Tuning a minibinder against DNA recombination-mediator protein A

The target is DNA recombination-mediator protein A from Actinomycetes, or possibly one domain of it: MTRIGVTGHRTLPASAIDFITQGIRDVLSPYDSFIGYSCLAAGADQLFATEVLAAGGKLHVVLPSAGYATTFHGPDATRYRQLLSAASDRTELTFPAPSAPAYHAAGRLIADLSDVLVAVWDGRAARGEGGTADIVEHARSLSRDVRIIWPAGVTRE

The starting design is a 64-residue minibinder: NEEEEEDLEKIAIAAKIIRLLAQSPAPVSVRITFNLSGKTVTVVVPLNKRYAERAAAEDAEDDD

Predicted starting complex, target first:
């Protein structure tokens, strides 16, 4: 069973959604049996988890901390609950609160577990938000298969 | 069988998660919940000082 994880931006431009969705589908399509790893953060994580389930894959959610659910609002909270309820497996880290160290630990764990890491990432160095660039660097240091998905000429901002 | 092999693979993943987290000064526990052959199984592992001390002691003595 192939292990496929995700890292990526929490804010995705509306103009990029179709490109990113198709990119995720293209990564998943060769595999008959796979498990997806996601923290279900807004943006890339939720989009990936949605596509994993739609492709008939199993979903393993990594929850970074206590209180993580309280960080979601509006439609993101609805999607979070729906995706979490559809997951077959979960790992819950006991950091006491949502925090950058908790998110980094969860992201590094996903990279460590994955045969293939999907990175929904504009390729730019961290700009105070960190996370994605750091996780990609970590995965590359482990010689993981990193698949970067981002449409040319589209700014994250 | 295929179902048994999938279950063994998930157990191996759980062991890997535990080892990876035990190598850092992480908070005290991890909870891992699996679907194993249609049954929900939950494993809670306290990752604390006592666990680290026992692992070190096994290098120093025979406890079998």
């Amino acid at each position: 069973m192939t292990r496929i994880g995700v890292t990526g931006h929490r804010t995705l431009p509306a103009s990029a959604i179709d490109f990113i969705t198709q990119g995720i589908r293209d990564v998943l399509s060769p595999y008959d049996s796979f498990i997806g790893y996601s923290c279900l953060a807004a943006g890339a994580d939720q989009l990936f988890a949605t596509e994993v389930l739609a492709a008939g894959g199993k979903l393993h959610v990594v929850l970074p901390s206590a209180g993580y659910a309280t960080t979601f609002h509006g439609p993101d909270a609805t999607r979070y609950r729906q995706l979490l309820s559809a997951a077959s497996d979960r790992t819950e880290l006991t950091f006491p609160a949502p925090s950058a160290p908790a998110y980094h630990a969860a992201g590094r764990l996903i990279a460590d577990l994955s045969d293939v890491l999907v990175a929904v990432w504009d390729g730019r160095a961290a700009r105070g938000e960190g996370g994605t660039a750091d996780i990609v660097e970590h995965a590359r240091s482990l010689s993981r298969d990193v698949r970067i998905i981002w449409p040319a000429g589209v700014t994250r901002e | 069988n295929e179902e048994e092999e999938e279950d063994l693979e998930k157990i191996a993943i759980a062991a890997k998660i535990i080892r990876l987290l035990a190598q850092s000064p992480a908070p005290v526990s991890v909870r891992i919940t699996f679907n194993l052959s249609g049954k929900t199984v939950t494993v809670v592992v306290p990752l604390n000082k006592r666990y680290a001390e026992r692992a070190a002691a096994e290098d120093a003595e025979d406890d079998d």

The site combines an exposed strand edge, around target residues S88 to T94, with a helical surface bearing L109, D112 and L113. The binder's first strand pairs with that edge through the backbones of S29, R31, T33 and N35. Its first helix lays I17 and L20 against the target's helix, while its E6, K10 and R31 form salt bridges with the target's K58, D89 and E92, respectively.

Every structure and binding outcome here comes from computation rather than experiment. Each mutant is made from the reference, the best design so far, and its swaps are kept only if it improves on that design. Swaps always name binder residues.

1. In your opinion, does K16E push the binder's predicted affinity up or down? Result: Up. On the first helix, the lysine donates a hydrogen bond to the backbone of target D112 but sits near the like charge of target R144. Glutamate gives up that bond and still packs against target L113. Relief from repulsion probably outweighs the loss. This mutant becomes the reference.

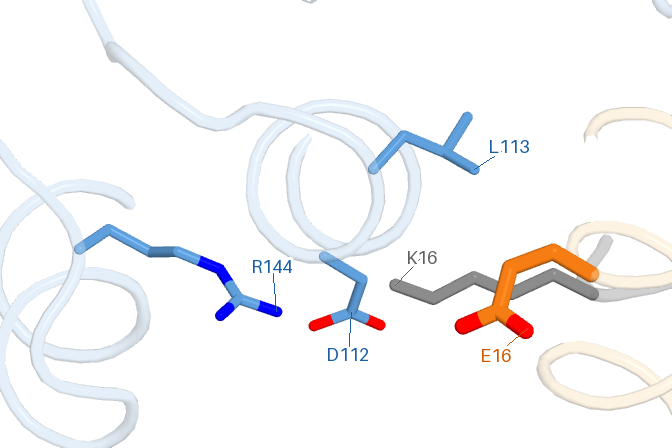
K16E beside target D112, L113 and R144, with the old side chain in gray, the new one in orange and the target's residues in blue. Each close-up shows one of several predicted models, with close polar atoms joined by dashes; a bond that most other predictions lack is treated as absent in the text.

2. Would the V30D mutant be expected to bind more weakly than the reference, or more strongly? Result: Much more weakly, most likely. The valine, on the pairing strand, only grazes target T91 to T94. With aspartate, no reliable bound arrangement emerges. A charge in a sheltered spot may destabilize the strand, especially as aspartate is a poor strand former.

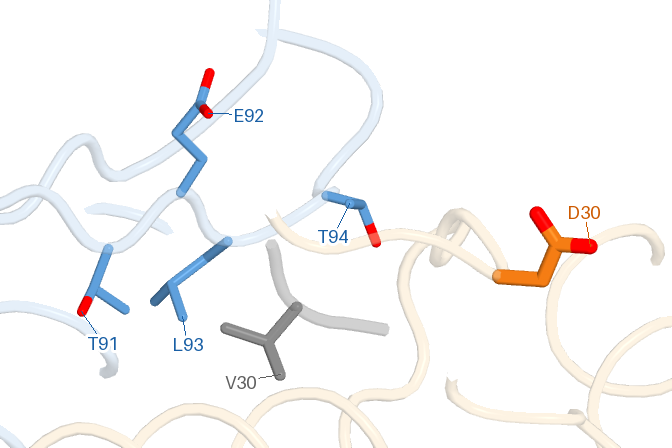
V30D laid onto the earlier design's pose, with target T91, E92, L93 and T94.

3. Can you tell how predicted binding shifts, if at all, with V30A? Result: It shifts downward. Alanine does pack against target L93, but binder E9 loses its hydrogen bond to the backbone of target M1. Valine's branched, nonpolar side chain may matter more for supporting the binder's strand than for touching the target.

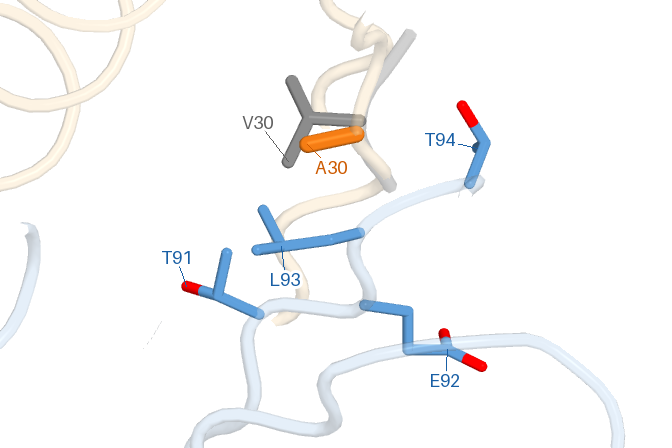
V30A with target T91, E92, L93 and T94.

4. Do E6K, I17V and R31Y together push predicted affinity up or down? Result: Sharply down, and the complex cannot be modelled with confidence. The swaps put a positive charge near target K58, shorten the side chain against target L109 and L113, and remove the arginine that pairs with target E92. Each could hurt, and this mutant cannot separate them.

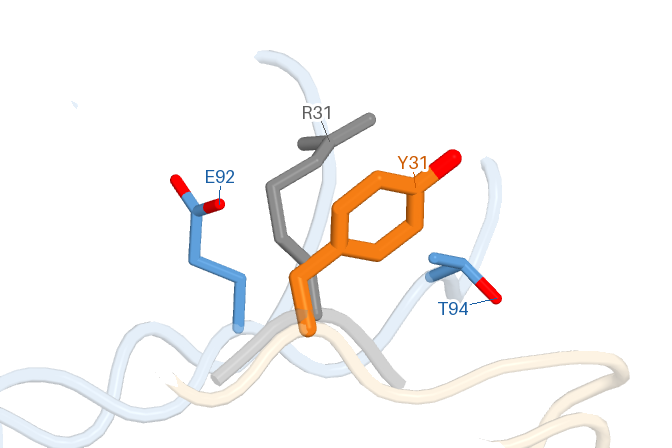
The R31Y swap with target E92 and T94.

5. Is the I32T mutant predicted to bind more weakly or more strongly than the reference? Result: More weakly. The strand's isoleucine hardly reaches target R90 and T91, whereas threonine packs against T91 and hydrogen-bonds to it. However, binder I17 and L20 both lose touch with target L109. Isoleucine may help hold the binder's helix in position over its strand.

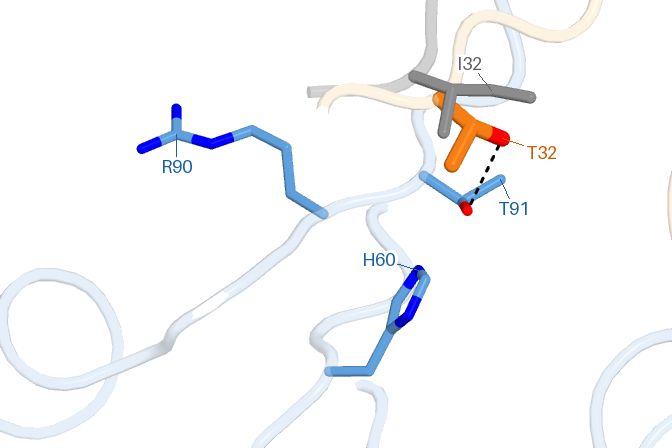
I32T with target H60, R90 and T91.

6. How does modelled binding shift, if at all, with I17T? Result: It shifts downward. From the first helix, isoleucine spans target L109 and L113, but threonine reaches only L109. Contacts also move from binder V28 to P27 in the loop before the strand. A smaller, more polar side chain probably covers these leucines less well.

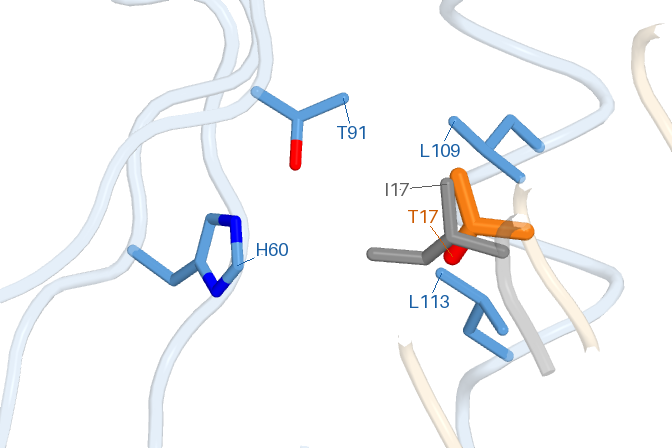
I17T with target H60, T91, L109 and L113.

7. Would you say K10R pushes predicted affinity up or down? Result: Neither direction, it seems. Arginine preserves this helix position's salt bridge with target D89. It also packs against target K58, which brings like charges together, and binder N35 loses its backbone bond to target S88. Either basic residue appears to serve, and lysine stays.

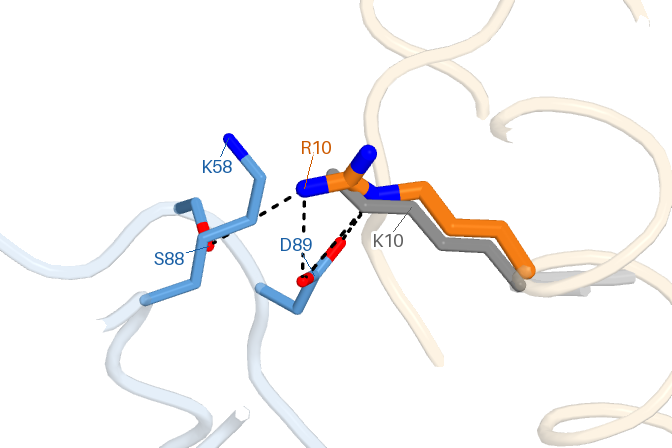
K10R with target K58, S88 and D89.

8. Would a mutant with E6L, I32Y and F34W be expected to bind more weakly or more strongly? Result: Far more weakly, with no dependable placement on the target. Leucine removes an acid near target K58, while tyrosine and tryptophan add bulk to the strand beside target D89 to T91. Crowding is a plausible cause, though no single swap can be blamed.

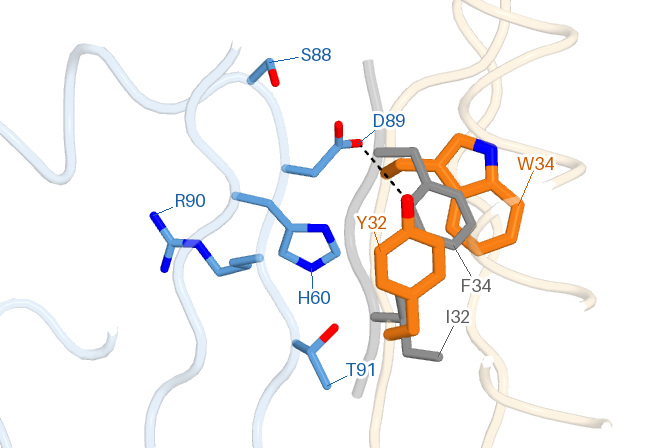
The I32Y and F34W swaps with target H60, S88, D89, R90 and T91.

9. Can you tell how predicted binding shifts with E9V, S24D and R31N combined? Result: It shifts downward. Valine loses the helix glutamate's hydrogen bond and packing with target M1. Loop position 24 has no lasting target contact before or after. Asparagine keeps the backbone pairing with target E92 but replaces the salt bridge with a hydrogen bond. The losses at 9 and 31 may both contribute.

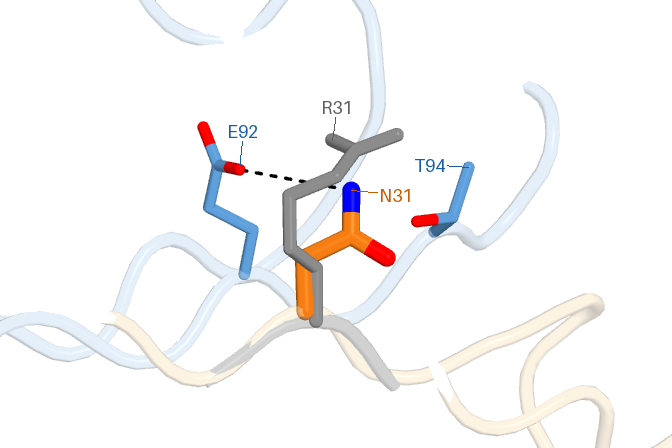
The R31N swap with target E92 and T94.

10. In your view, does R31Q push predicted affinity up or down? Result: Down. Glutamine retains the backbone bond and adds a side-chain hydrogen bond to target E92, but arginine's packing and salt bridge are gone. As with asparagine, a neutral amide seems an incomplete substitute for a long, positive side chain opposite this acid.

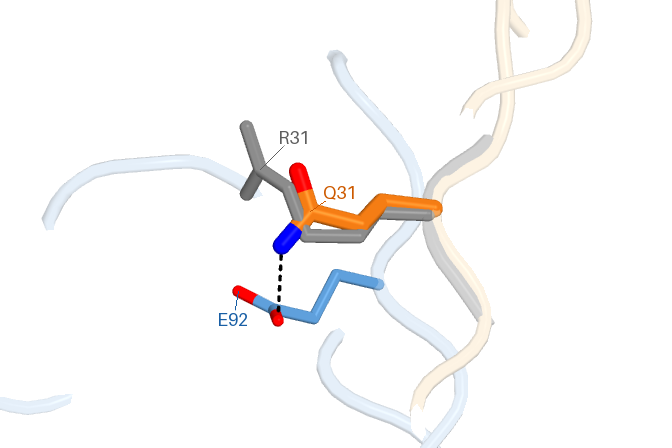
R31Q with target E92.

11. Is the E9W mutant predicted to bind more weakly than the reference, or more strongly? Result: More weakly. Tryptophan spreads over target M1, R3 and I35 but loses glutamate's hydrogen bond to the M1 backbone. Binder E16 also leaves target L113, and binder N35 unpairs from target S88. The large ring may gain its contacts by nudging the binder out of place.

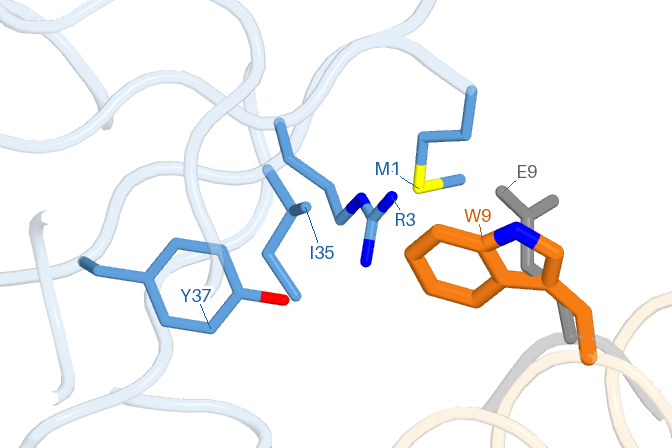
E9W with target M1, R3, I35 and Y37.

12. Which way, if any, does computed binding shift with I13T? Result: It shifts downward. This helix isoleucine packs against target R3. Threonine offers R3 a hydrogen bond instead, and binder E9 loses its hold on target M1. Arginine has a long hydrocarbon stem, so nonpolar packing may be worth more here than an added polar bond.

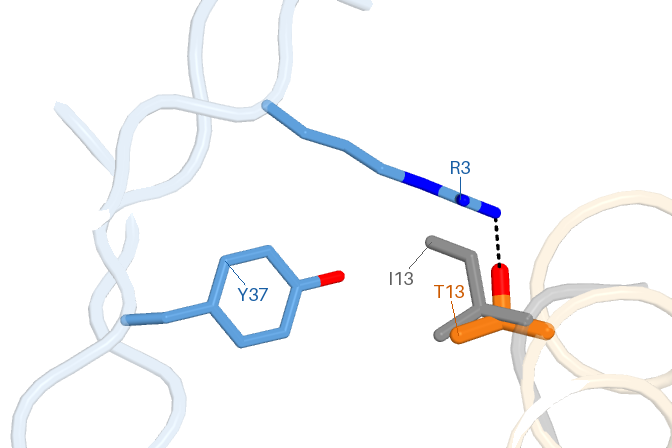
I13T with target R3 and Y37.

13. Do you think I17S pushes predicted affinity up or down? Result: Down. Serine scarcely reaches target L109 and L113, both of which isoleucine packs against. Binder L21 picks up a contact with L109, apparently without making up the difference. Together with threonine, this suggests that position 17 needs nonpolar bulk.

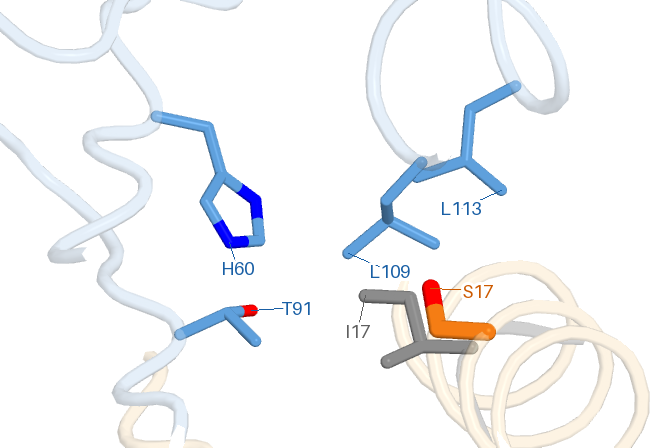
I17S with target H60, T91, L109 and L113.

14. Would the E6P mutant be expected to bind more weakly or more strongly? Result: More weakly, most likely. The reference's glutamate only brushes target K58, and proline keeps no regular target contact. Binder I13 also comes away from target R3. Proline lacks the backbone hydrogen that helices use for bonding, so it may distort the first helix as well as remove a useful charge.

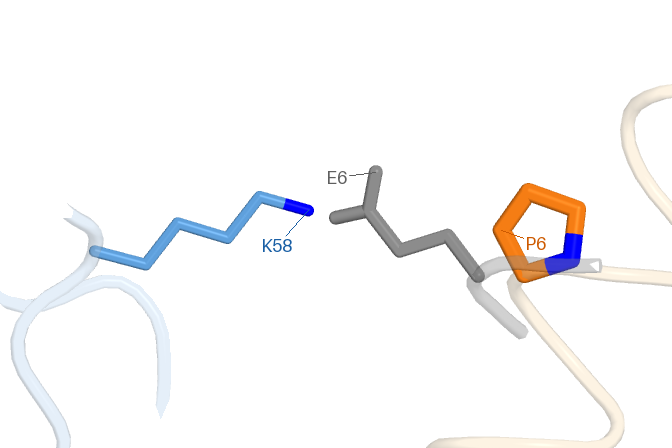
E6P with target K58.

15. Can you tell how predicted binding shifts, if at all, with R31Y alone? Result: It shifts steeply downward. Tyrosine maintains the backbone bond to target E92 and packs against both E92 and target T94, but forms no salt bridge. Every replacement tried here loses that bridge, although the contacts do not fully explain why this drop exceeds glutamine's. This swap alone could account for much of the decline in mutant 4.

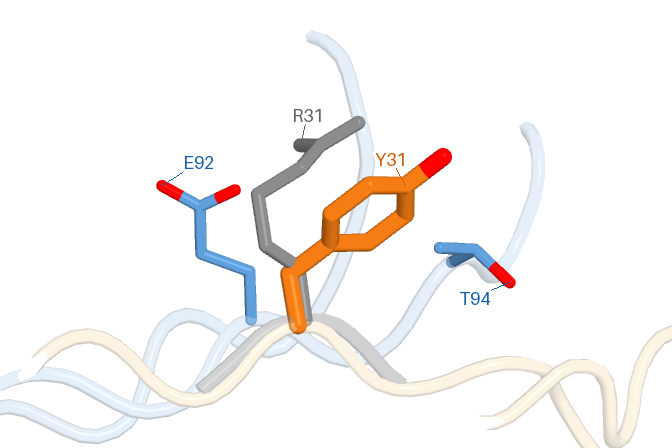
R31Y with target E92 and T94.

16. Would you say V28P pushes predicted affinity up or down? Result: Up. In the loop before the strand, valine packs against target L93 and F95, whereas proline meets target T94 and F95. Binder P27 gains contact with L93 and F95, and binder L21 with target L109. Consecutive prolines may stiffen the loop in a shape that suits this surface. This mutant becomes the reference.

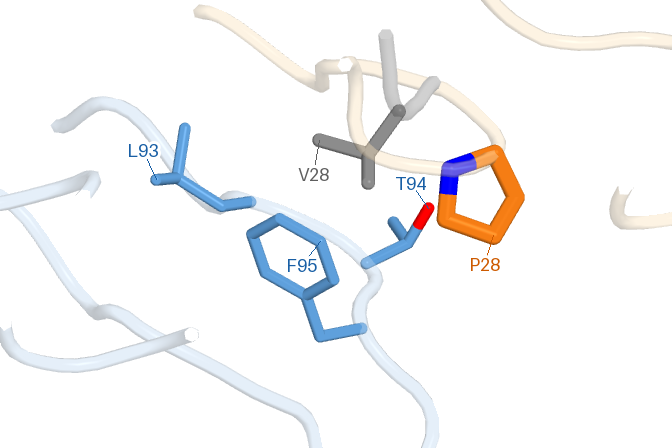
V28P with target L93, T94 and F95.

17. Is the T33I mutant predicted to bind more weakly than the reference, or more strongly? Result: Probably neither; they are roughly equal. Both residues pair with the backbone of target R90. Isoleucine adds packing against R90 and target E92, while binder Y51 loses contact with target P96. Both side chains are branched and suit a strand, which may be what counts. Threonine stays.

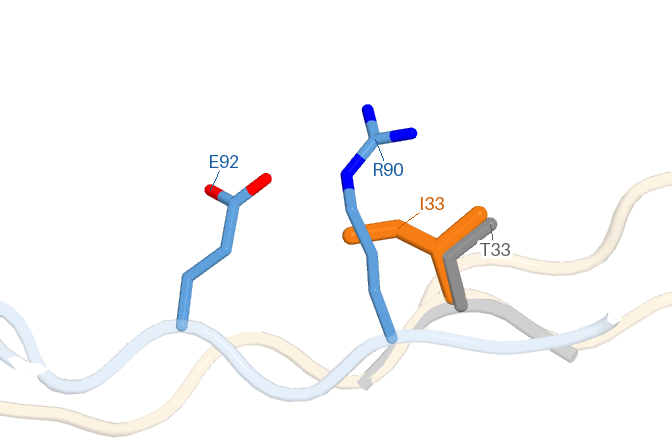
T33I with target R90 and E92.

18. How does modelled binding shift, if at all, with F34L, Y51D and A60V together? Result: It shifts upward. Leucine packs against target D89 as phenylalanine does, and neighboring binder N35 gains packing with target S88. On the second helix, aspartate gives up tyrosine's contact with target P96, and position 60 has no persistent contact either way. A smaller residue at 34 may let the strand settle, but the credit cannot be divided. All three swaps enter the reference.

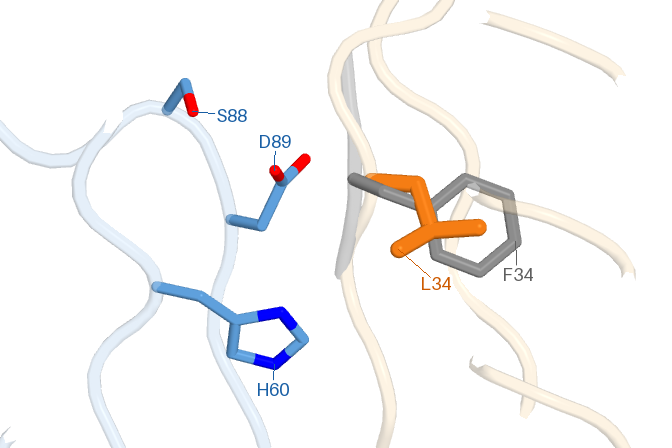
The F34L swap with target H60, S88 and D89.

19. In your opinion, do E16K, I17L and L20I together push predicted affinity up or down? Result: Neither direction, it seems. In this reference, E16 forms a salt bridge with target R3, and lysine instead faces like charges at target R3 and R144. Leucine at 17 keeps target L113 but trades target L109 for T91. Isoleucine at 20 retains target L109, D112 and L113. The nonpolar swaps might offset the less favorable charge, but the contacts leave the tie unexplained. The reference stands.

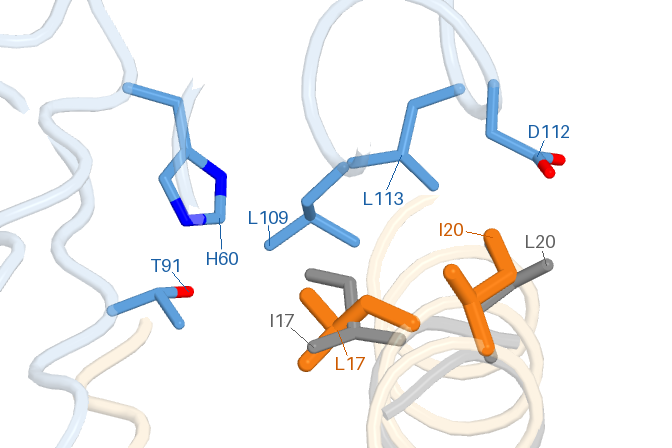
The L20I and I17L swaps with target H60, T91, L109, D112 and L113.

The best design overall is mutant 18, which carries K16E, V28P, F34L, Y51D and A60V. Its interface is modelled with confidence, and it is predicted to bind far better than the starting design.

Its sequence is: NEEEEEDLEKIAIAAEIIRLLAQSPAPPSVRITLNLSGKTVTVVVPLNKRDAERAAAEDVEDDD

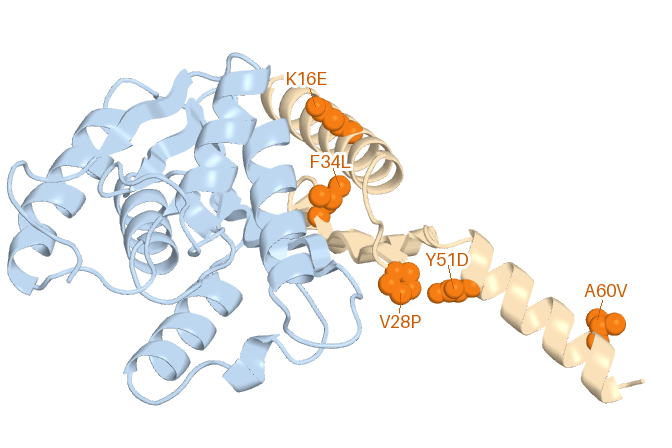
The whole final complex, with the target in pale blue, the binder in pale orange and the side chains that differ from the start as orange spheres.

For this target, the predictions favor a binder strand paired with the edge from S88 to T94 through binder positions 29, 31, 33 and 35. They favor arginine at 31 opposite target E92 and branched nonpolar residues at 30 and 32. Position 33 accepts threonine or isoleucine, and leucine at 34 belongs to a favorable combination. In the preceding loop, prolines at 27 and 28 suit target L93 to F95.

On the binder's helix, the predictions favor sizeable nonpolar side chains at 13, against target R3, and at 17, 20 and 21, against the target's leucines. Around them, they favor glutamate at 6 near target K58, at 9 beside target M1 and at 16 near target R3 and R144, with lysine or arginine at 10 for target D89.

They disfavor aspartate or alanine at 30, small polar residues at 13, 17 or 32, proline at 6, tryptophan at 9 and neutral replacements for R31, especially tyrosine. An added contact often fails to raise predicted affinity when it comes at the cost of a charge pair or of packing elsewhere.